The starting design was a 71-residue helical minibinder that sat with its first and third helices against loops of the target, a plastocyanin from Solirubrobacterales.

Target sequence: MKRSSLLSLLLATGALALAGCGGDGSGTSTGGSNAGRAASSGPKTTADGGIEIAMKGIAYSPQTVSVRVGQRITWVNEDDVLHDVASTSGDEFKSELYPKGESYSWTPTEPGRISYVCTIHPGMEGTLDVTG

Starting design: SPYKKAFLEFVKAFKKGEGNIEVARELFEKLPTEKDREMFVANVKAYLKGNMKDDDEFKKMKKDLEELLQQ

Computed backbone of the complex, before any changes:
Amino acid sequence: MKRSSLLSLLLATGALALAGCGGDGSGTSTGGSNAGRAASSGPKTTADGGIEIAMKGIAYSPQTVSVRVGQRITWVNEDDVLHDVASTSGDEFKSELYPKGESYSWTPTEPGRISYVCTIHPGMEGTLDVTG
Amino acid sequence: SPYKKAFLEFVKAFKKGEGNIEVARELFEKLPTEKDREMFVANVKAYLKGNMKDDDEFKKMKKDLEELLQQ
């Protein structure tokens, strides 16, 4: 299987991407620098410099996120049931309920700690630490 | 969407202490497609799991809701 890759590489020698740890370690994965191992330790970043929070398993993932003022936050519903996001520390944001595959975005304008919930699933809670 | 409206009507009834299988059945039977019916049941089950206090009552209600899809 790998012999055809090696034969292709016979002249190219340009990509060392496959020698690393499990396909992620090479860092030469062209589309993967944003999705590299560093990104696996925090929320996904979007092309515009924002972040994504997943709604899956009736939970927000990550549950606590640090963001900066002006950094867009997008909650993507990956569950087969409706979810929303609604701040509880104030009235900073409140989405409609939306189904799998849809999302809601909001951008903080002031520093602070914001707590939020899904309004229909008790215990589905999250926190934003917004820094200036 | 029809299942979202039906689900919200069920939630309103549940908050008044009236959210039982008969209410769920009435809302379920008005839904126009099998997909709407599936989505309605999924949403009601997920809601009740977190909002019913008694685990045995939840298990019974869950079974009754799943049986609606099999009719």

From binder helix 1, Tyr3, Lys4 and Phe7 gathered around target Leu82, with Lys4 also reaching Leu97 and Phe7 reaching Ile120. From helix 3, Asn43, Ala46, Tyr47 and Asn51 lay along target Val81, Leu82, Ile120 and Pro122. All structures and changes in binding described here were computed, not measured.

## Candidate 1

K4M+A46P+Y47F replaced Lys4, which touched target Leu82 and Leu97 and hydrogen-bonded to the latter's backbone, along with Ala46 on target Val81 and Tyr47 on target Ile120. The result was expected to be a much weaker binder than the starting design, which remained the incumbent. No reliable pose emerged. Methionine cannot donate lysine's hydrogen bond and proline may have distorted helix 3, but the effects were not separated.

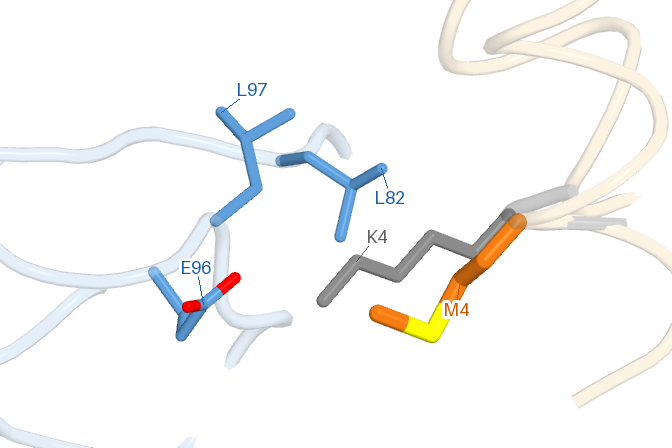
K4M overlaid on the earlier pose, with the old side chain gray, the new one orange, and target Leu82, Glu96 and Leu97 blue. Each close-up shows one of several predicted models, with close polar atoms joined by dashes; the text counts only contacts that most of the models share.

## Candidate 2

F7L+Y47L+N51D changed three neighbours of target Ile120: Phe7 and Tyr47 rested against it, and Asn51 hydrogen-bonded to its backbone. A far weaker binder was expected, and its placement was uncertain. The smaller leucines may have left Ile120 poorly covered, while aspartate lacks asparagine's hydrogen-bond donor.

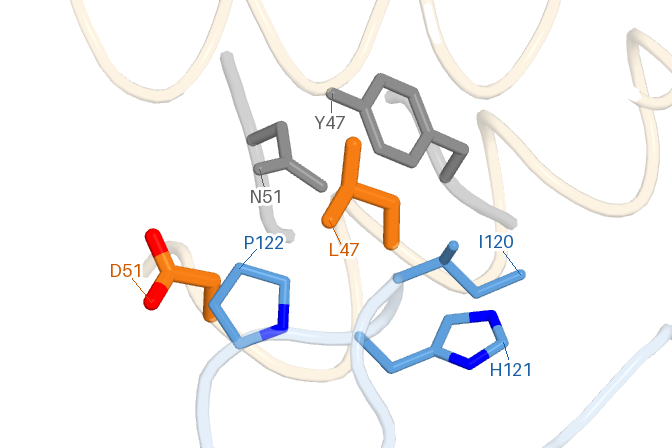
Y47L+N51D beside target Ile120, His121 and Pro122.

## Candidate 3

In L8I+N43F+Y47L, the outgoing Leu8 grazed target Leu97, Tyr47 met Ile120, and Asn43 lay against Val81 and Leu82, hydrogen-bonding to the Leu82 backbone. This candidate was expected to be a much weaker binder and had no dependable pose. Losing the hydrogen bond or the tyrosine ring could explain that.

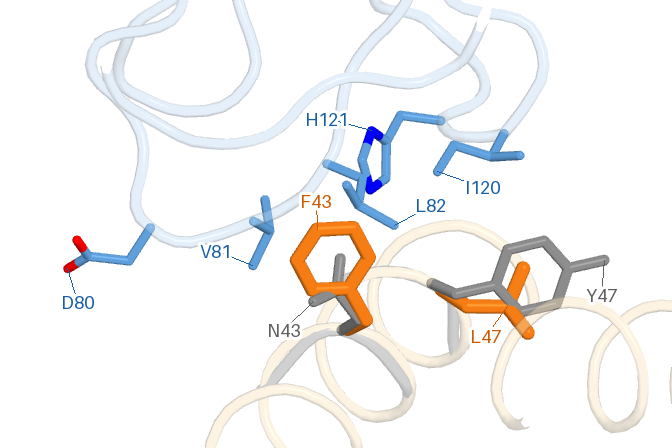
N43F+Y47L overlaid on the earlier pose, near target Val81, Leu82 and Ile120.

## Candidate 4

N43F+G50R removed the same Asn43 bond to target Leu82 and replaced Gly50, which brushed target Pro122. The expectation was a far weaker binder. Its contacts could not be assigned, though either bulky side chain might have crowded the target's loops.

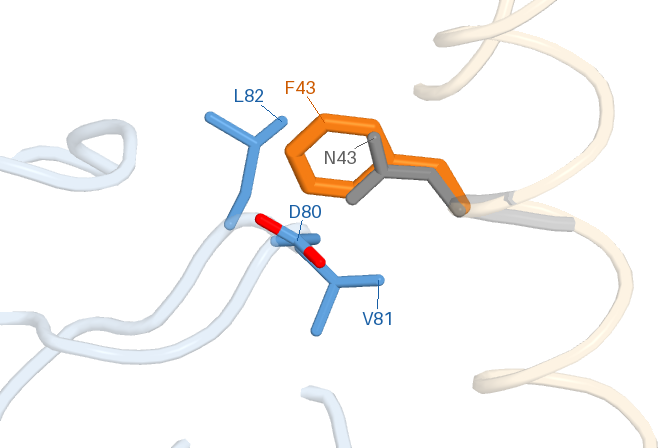
N43F superimposed on the earlier pose, with target Asp80, Val81 and Leu82.

## Candidate 5

L8Y+M39F put aromatic rings at the rim, where Leu8 lightly touched target Leu97 and Met39 skimmed target Asp80. The pair was expected to make a much weaker binder, with no trustworthy pose. Since the main contact residues were retained, one or both rim positions may have had little tolerance for a ring.

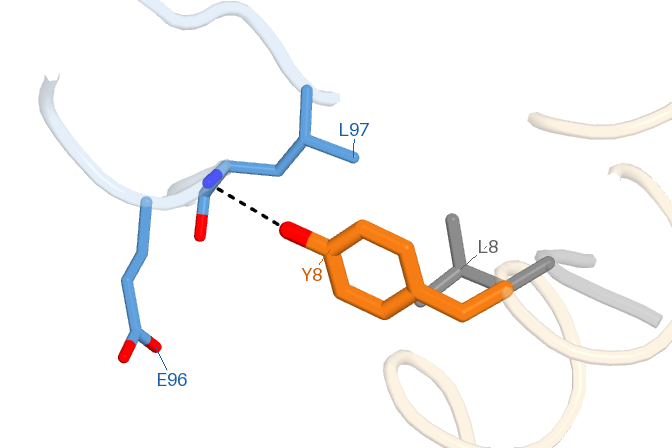
L8Y near target Glu96 and Leu97.

## Candidate 6

Y3F+F7V+M61F altered Tyr3 on target Leu82, Phe7 on Leu82 and Ile120, and Met61, a helix 4 residue without lasting target contact. A far weaker binder was expected, and it could not be placed reliably. Shrinking Phe7 may have opened a hydrophobic gap, although the other substitutions could have contributed.

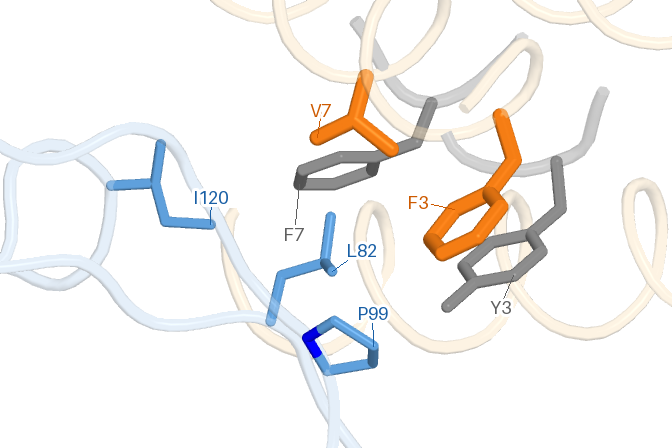
Y3F+F7V with target Leu82, Pro99 and Ile120.

## Candidate 7

L8Q+N43F exchanged Leu8, at the edge of target Leu97, and Asn43, the partner of the target's Leu82 backbone. Compared with the incumbent, it was expected to be a much weaker binder. No clear pose was found, as with every N43F candidate, which suggested that the small amide mattered.

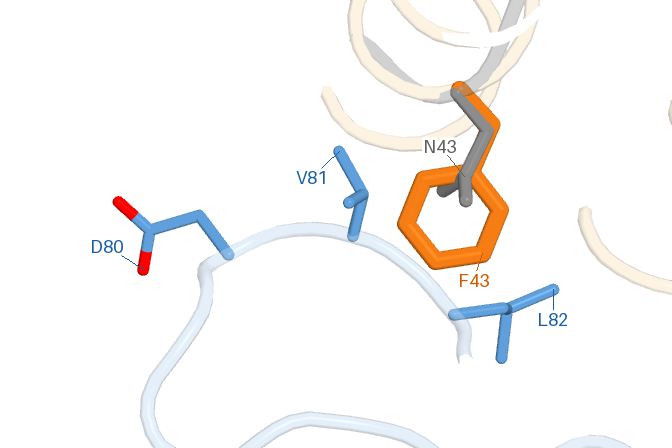
N43F laid over the earlier pose, beside target Asp80, Val81 and Leu82.

## Candidate 8

L8D+M39F+N43L changed the rim residues near target Leu97 and Asp80, together with Asn43 on target Val81 and Leu82. This combination was expected to be a far weaker binder, and its pose was unresolved. Leucine is close to asparagine in size but cannot hydrogen-bond through its side chain, so size alone may not suffice at position 43. The rim substitutions could also have been responsible.

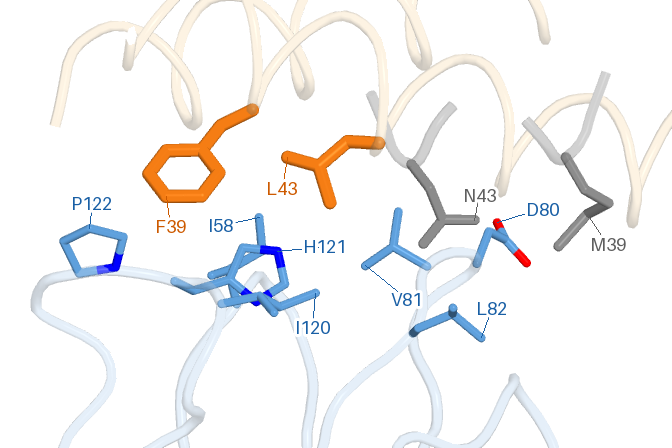
M39F+N43L among target residues including Asp80, Val81 and Leu82.

## Candidate 9

Y3F+F7V+A42K again replaced the two aromatics on target Leu82, this time with Ala42, which just reached target Val81. The expected result was a much weaker binder with no well-defined pose. Sharing Y3F+F7V with candidate 6 made that pair suspect, without clearing the lysine.

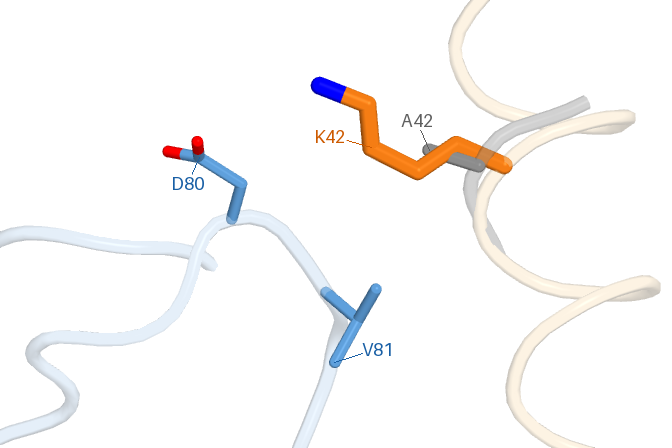
A42K next to target Asp80 and Val81.

## Candidate 10

L8I+E29N+M39L changed Leu8 and Met39, in glancing contact with target Leu97 and Asp80 respectively, and Glu29 in helix 2, which had no steady contact. It was expected to be a stronger binder and became the incumbent. Ile8 now packed against Leu97, while Leu39 still only grazed Asp80 and Asn29 stayed off the interface. Closer hydrophobic packing was a plausible reason, though L8I was never tested alone and had not rescued candidate 3.

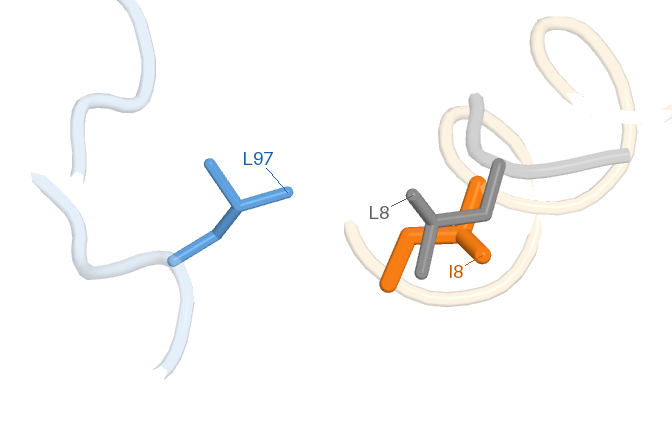
L8I beside target Leu97.

## Candidate 11

F7R+N51D introduced charges where Phe7 spanned target Leu82 and Ile120 and where Asn51 bonded to the Ile120 backbone and touched Pro122. Against the new incumbent, a far weaker binder was expected. No credible pose remained. Arginine probably suited the nonpolar patch poorly, and aspartate may have lost the backbone bond.

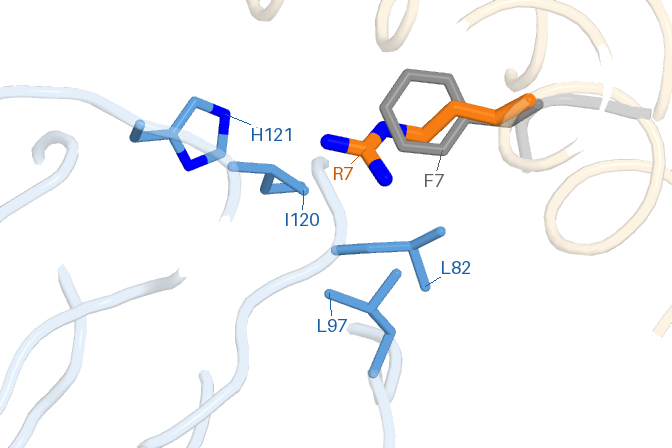
F7R overlaid on the earlier pose, with target Leu82, Leu97, Ile120 and His121.

## Candidate 12

V23T+L39Q made two positions polar: Val23 in helix 2, without persistent target contact, and Leu39, which skimmed target Asp80. Together they were expected to give a stronger binder, and both were carried forward. Thr23 gained no contact and Gln39 still only brushed Asp80, so the contacts did not explain the gain. A polar amide may simply suit the neighbourhood of a carboxylate better than leucine does.

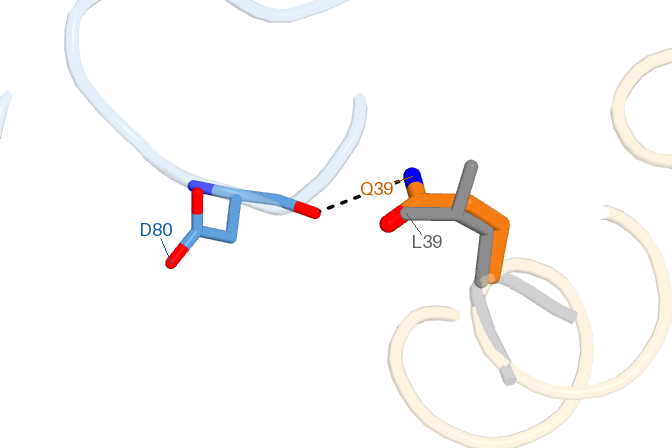
L39Q near target Asp80.

## Candidate 13

E57K+M61L replaced two helix 4 residues, neither in regular contact with the target. The candidate was expected to be about as strong a binder as the incumbent and was not kept. The new residues also stayed clear of the target, which probably explains why even a charge reversal made little difference.

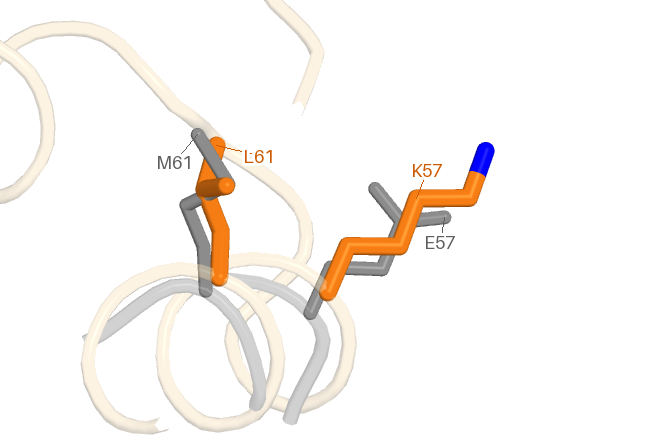
E57K+M61L, with no target residue near enough to be drawn.

## Candidate 14

F7V+V11I shrank Phe7, which lay on target Leu82 and Ile120, and enlarged Val11, a helical turn away and without steady contact. A weaker binder was expected, so the incumbent stood. Val7 kept Leu82 but lost Ile120, which Ile11 picked up. Isoleucine may have partly filled the space left by the ring, consistent with a milder loss than in the other F7V candidates, although their remaining residues differed too.

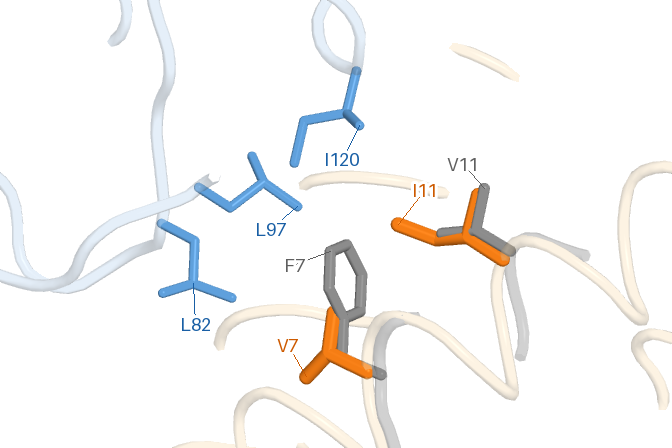
F7V+V11I with target Leu82, Leu97 and Ile120.

## Candidate 15

F7Y+A46V added a hydroxyl to the ring on target Leu82 and Ile120 and enlarged Ala46, which in the incumbent lightly touched target Ile58, Val81 and His121. It was expected to be a much weaker binder and lacked a convincing pose. A buried hydroxyl could be costly, as could a branched side chain where helix 3 approached the target.

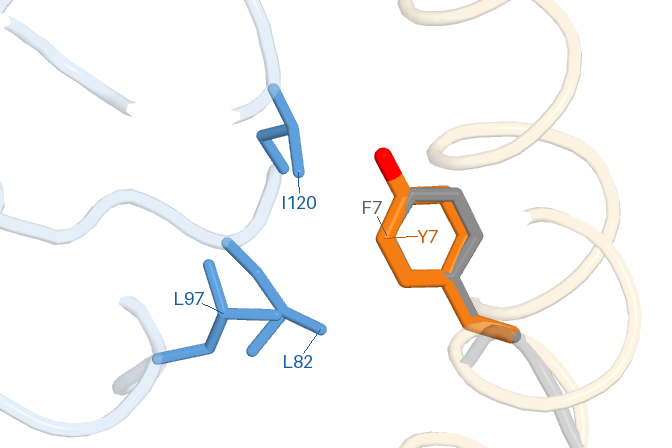
F7Y superimposed on the earlier pose, near target Leu82, Leu97 and Ile120.

## Candidate 16

K4Q+N43M replaced Lys4 and Asn43, which hydrogen-bonded to the target backbone at Leu97 and Leu82 respectively. The expectation was a far weaker binder, with no secure placement. Methionine cannot replace asparagine's donor, and glutamine may have been too short to stand in for lysine.

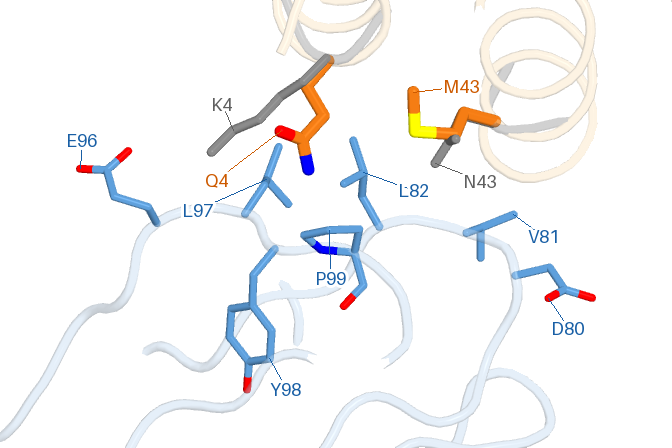
K4Q+N43M laid over the earlier pose, with target residues including Val81, Leu82 and Leu97.

## The final design

Candidate 12 was the best overall, differing from the start by L8I+V23T+E29N+M39Q. It was expected to be a much stronger binder than the starting design, and its interface was predicted with confidence.

Final sequence: SPYKKAFIEFVKAFKKGEGNIETARELFNKLPTEKDREQFVANVKAYLKGNMKDDDEFKKMKKDLEELLQQ

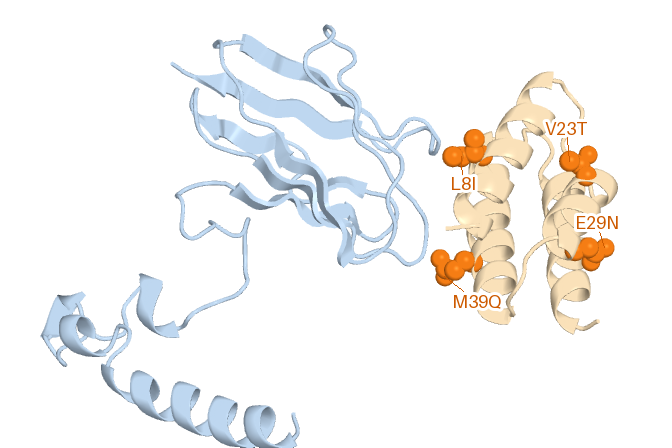
The final complex, with the target pale blue, the binder pale orange and the side chains that differ from the start as orange spheres.

## What this target wants

The predictions favored keeping the target's hydrophobic loop residues covered by aromatics: binder Tyr3 on Leu82, Tyr47 on Ile120, and Phe7 spanning both. They also favored retaining binder Lys4, Asn43 and Asn51, which hydrogen-bonded to the target backbone at Leu97, Leu82 and Ile120 respectively. Every candidate that altered any of these binder residues was expected to be a weaker binder, although no substitution was tested alone.

The predicted gains came from combinations at the rim and away from the interface: isoleucine at binder position 8 against target Leu97, glutamine at 39 near target Asp80, and Thr23 and Asn29 in helix 2. The predictions disfavored combinations with a smaller, more polar or charged residue at binder position 7, a nonpolar one at 43, aspartate at 51, aromatic rings at 8 and 39, or proline or valine in place of the small Ala46.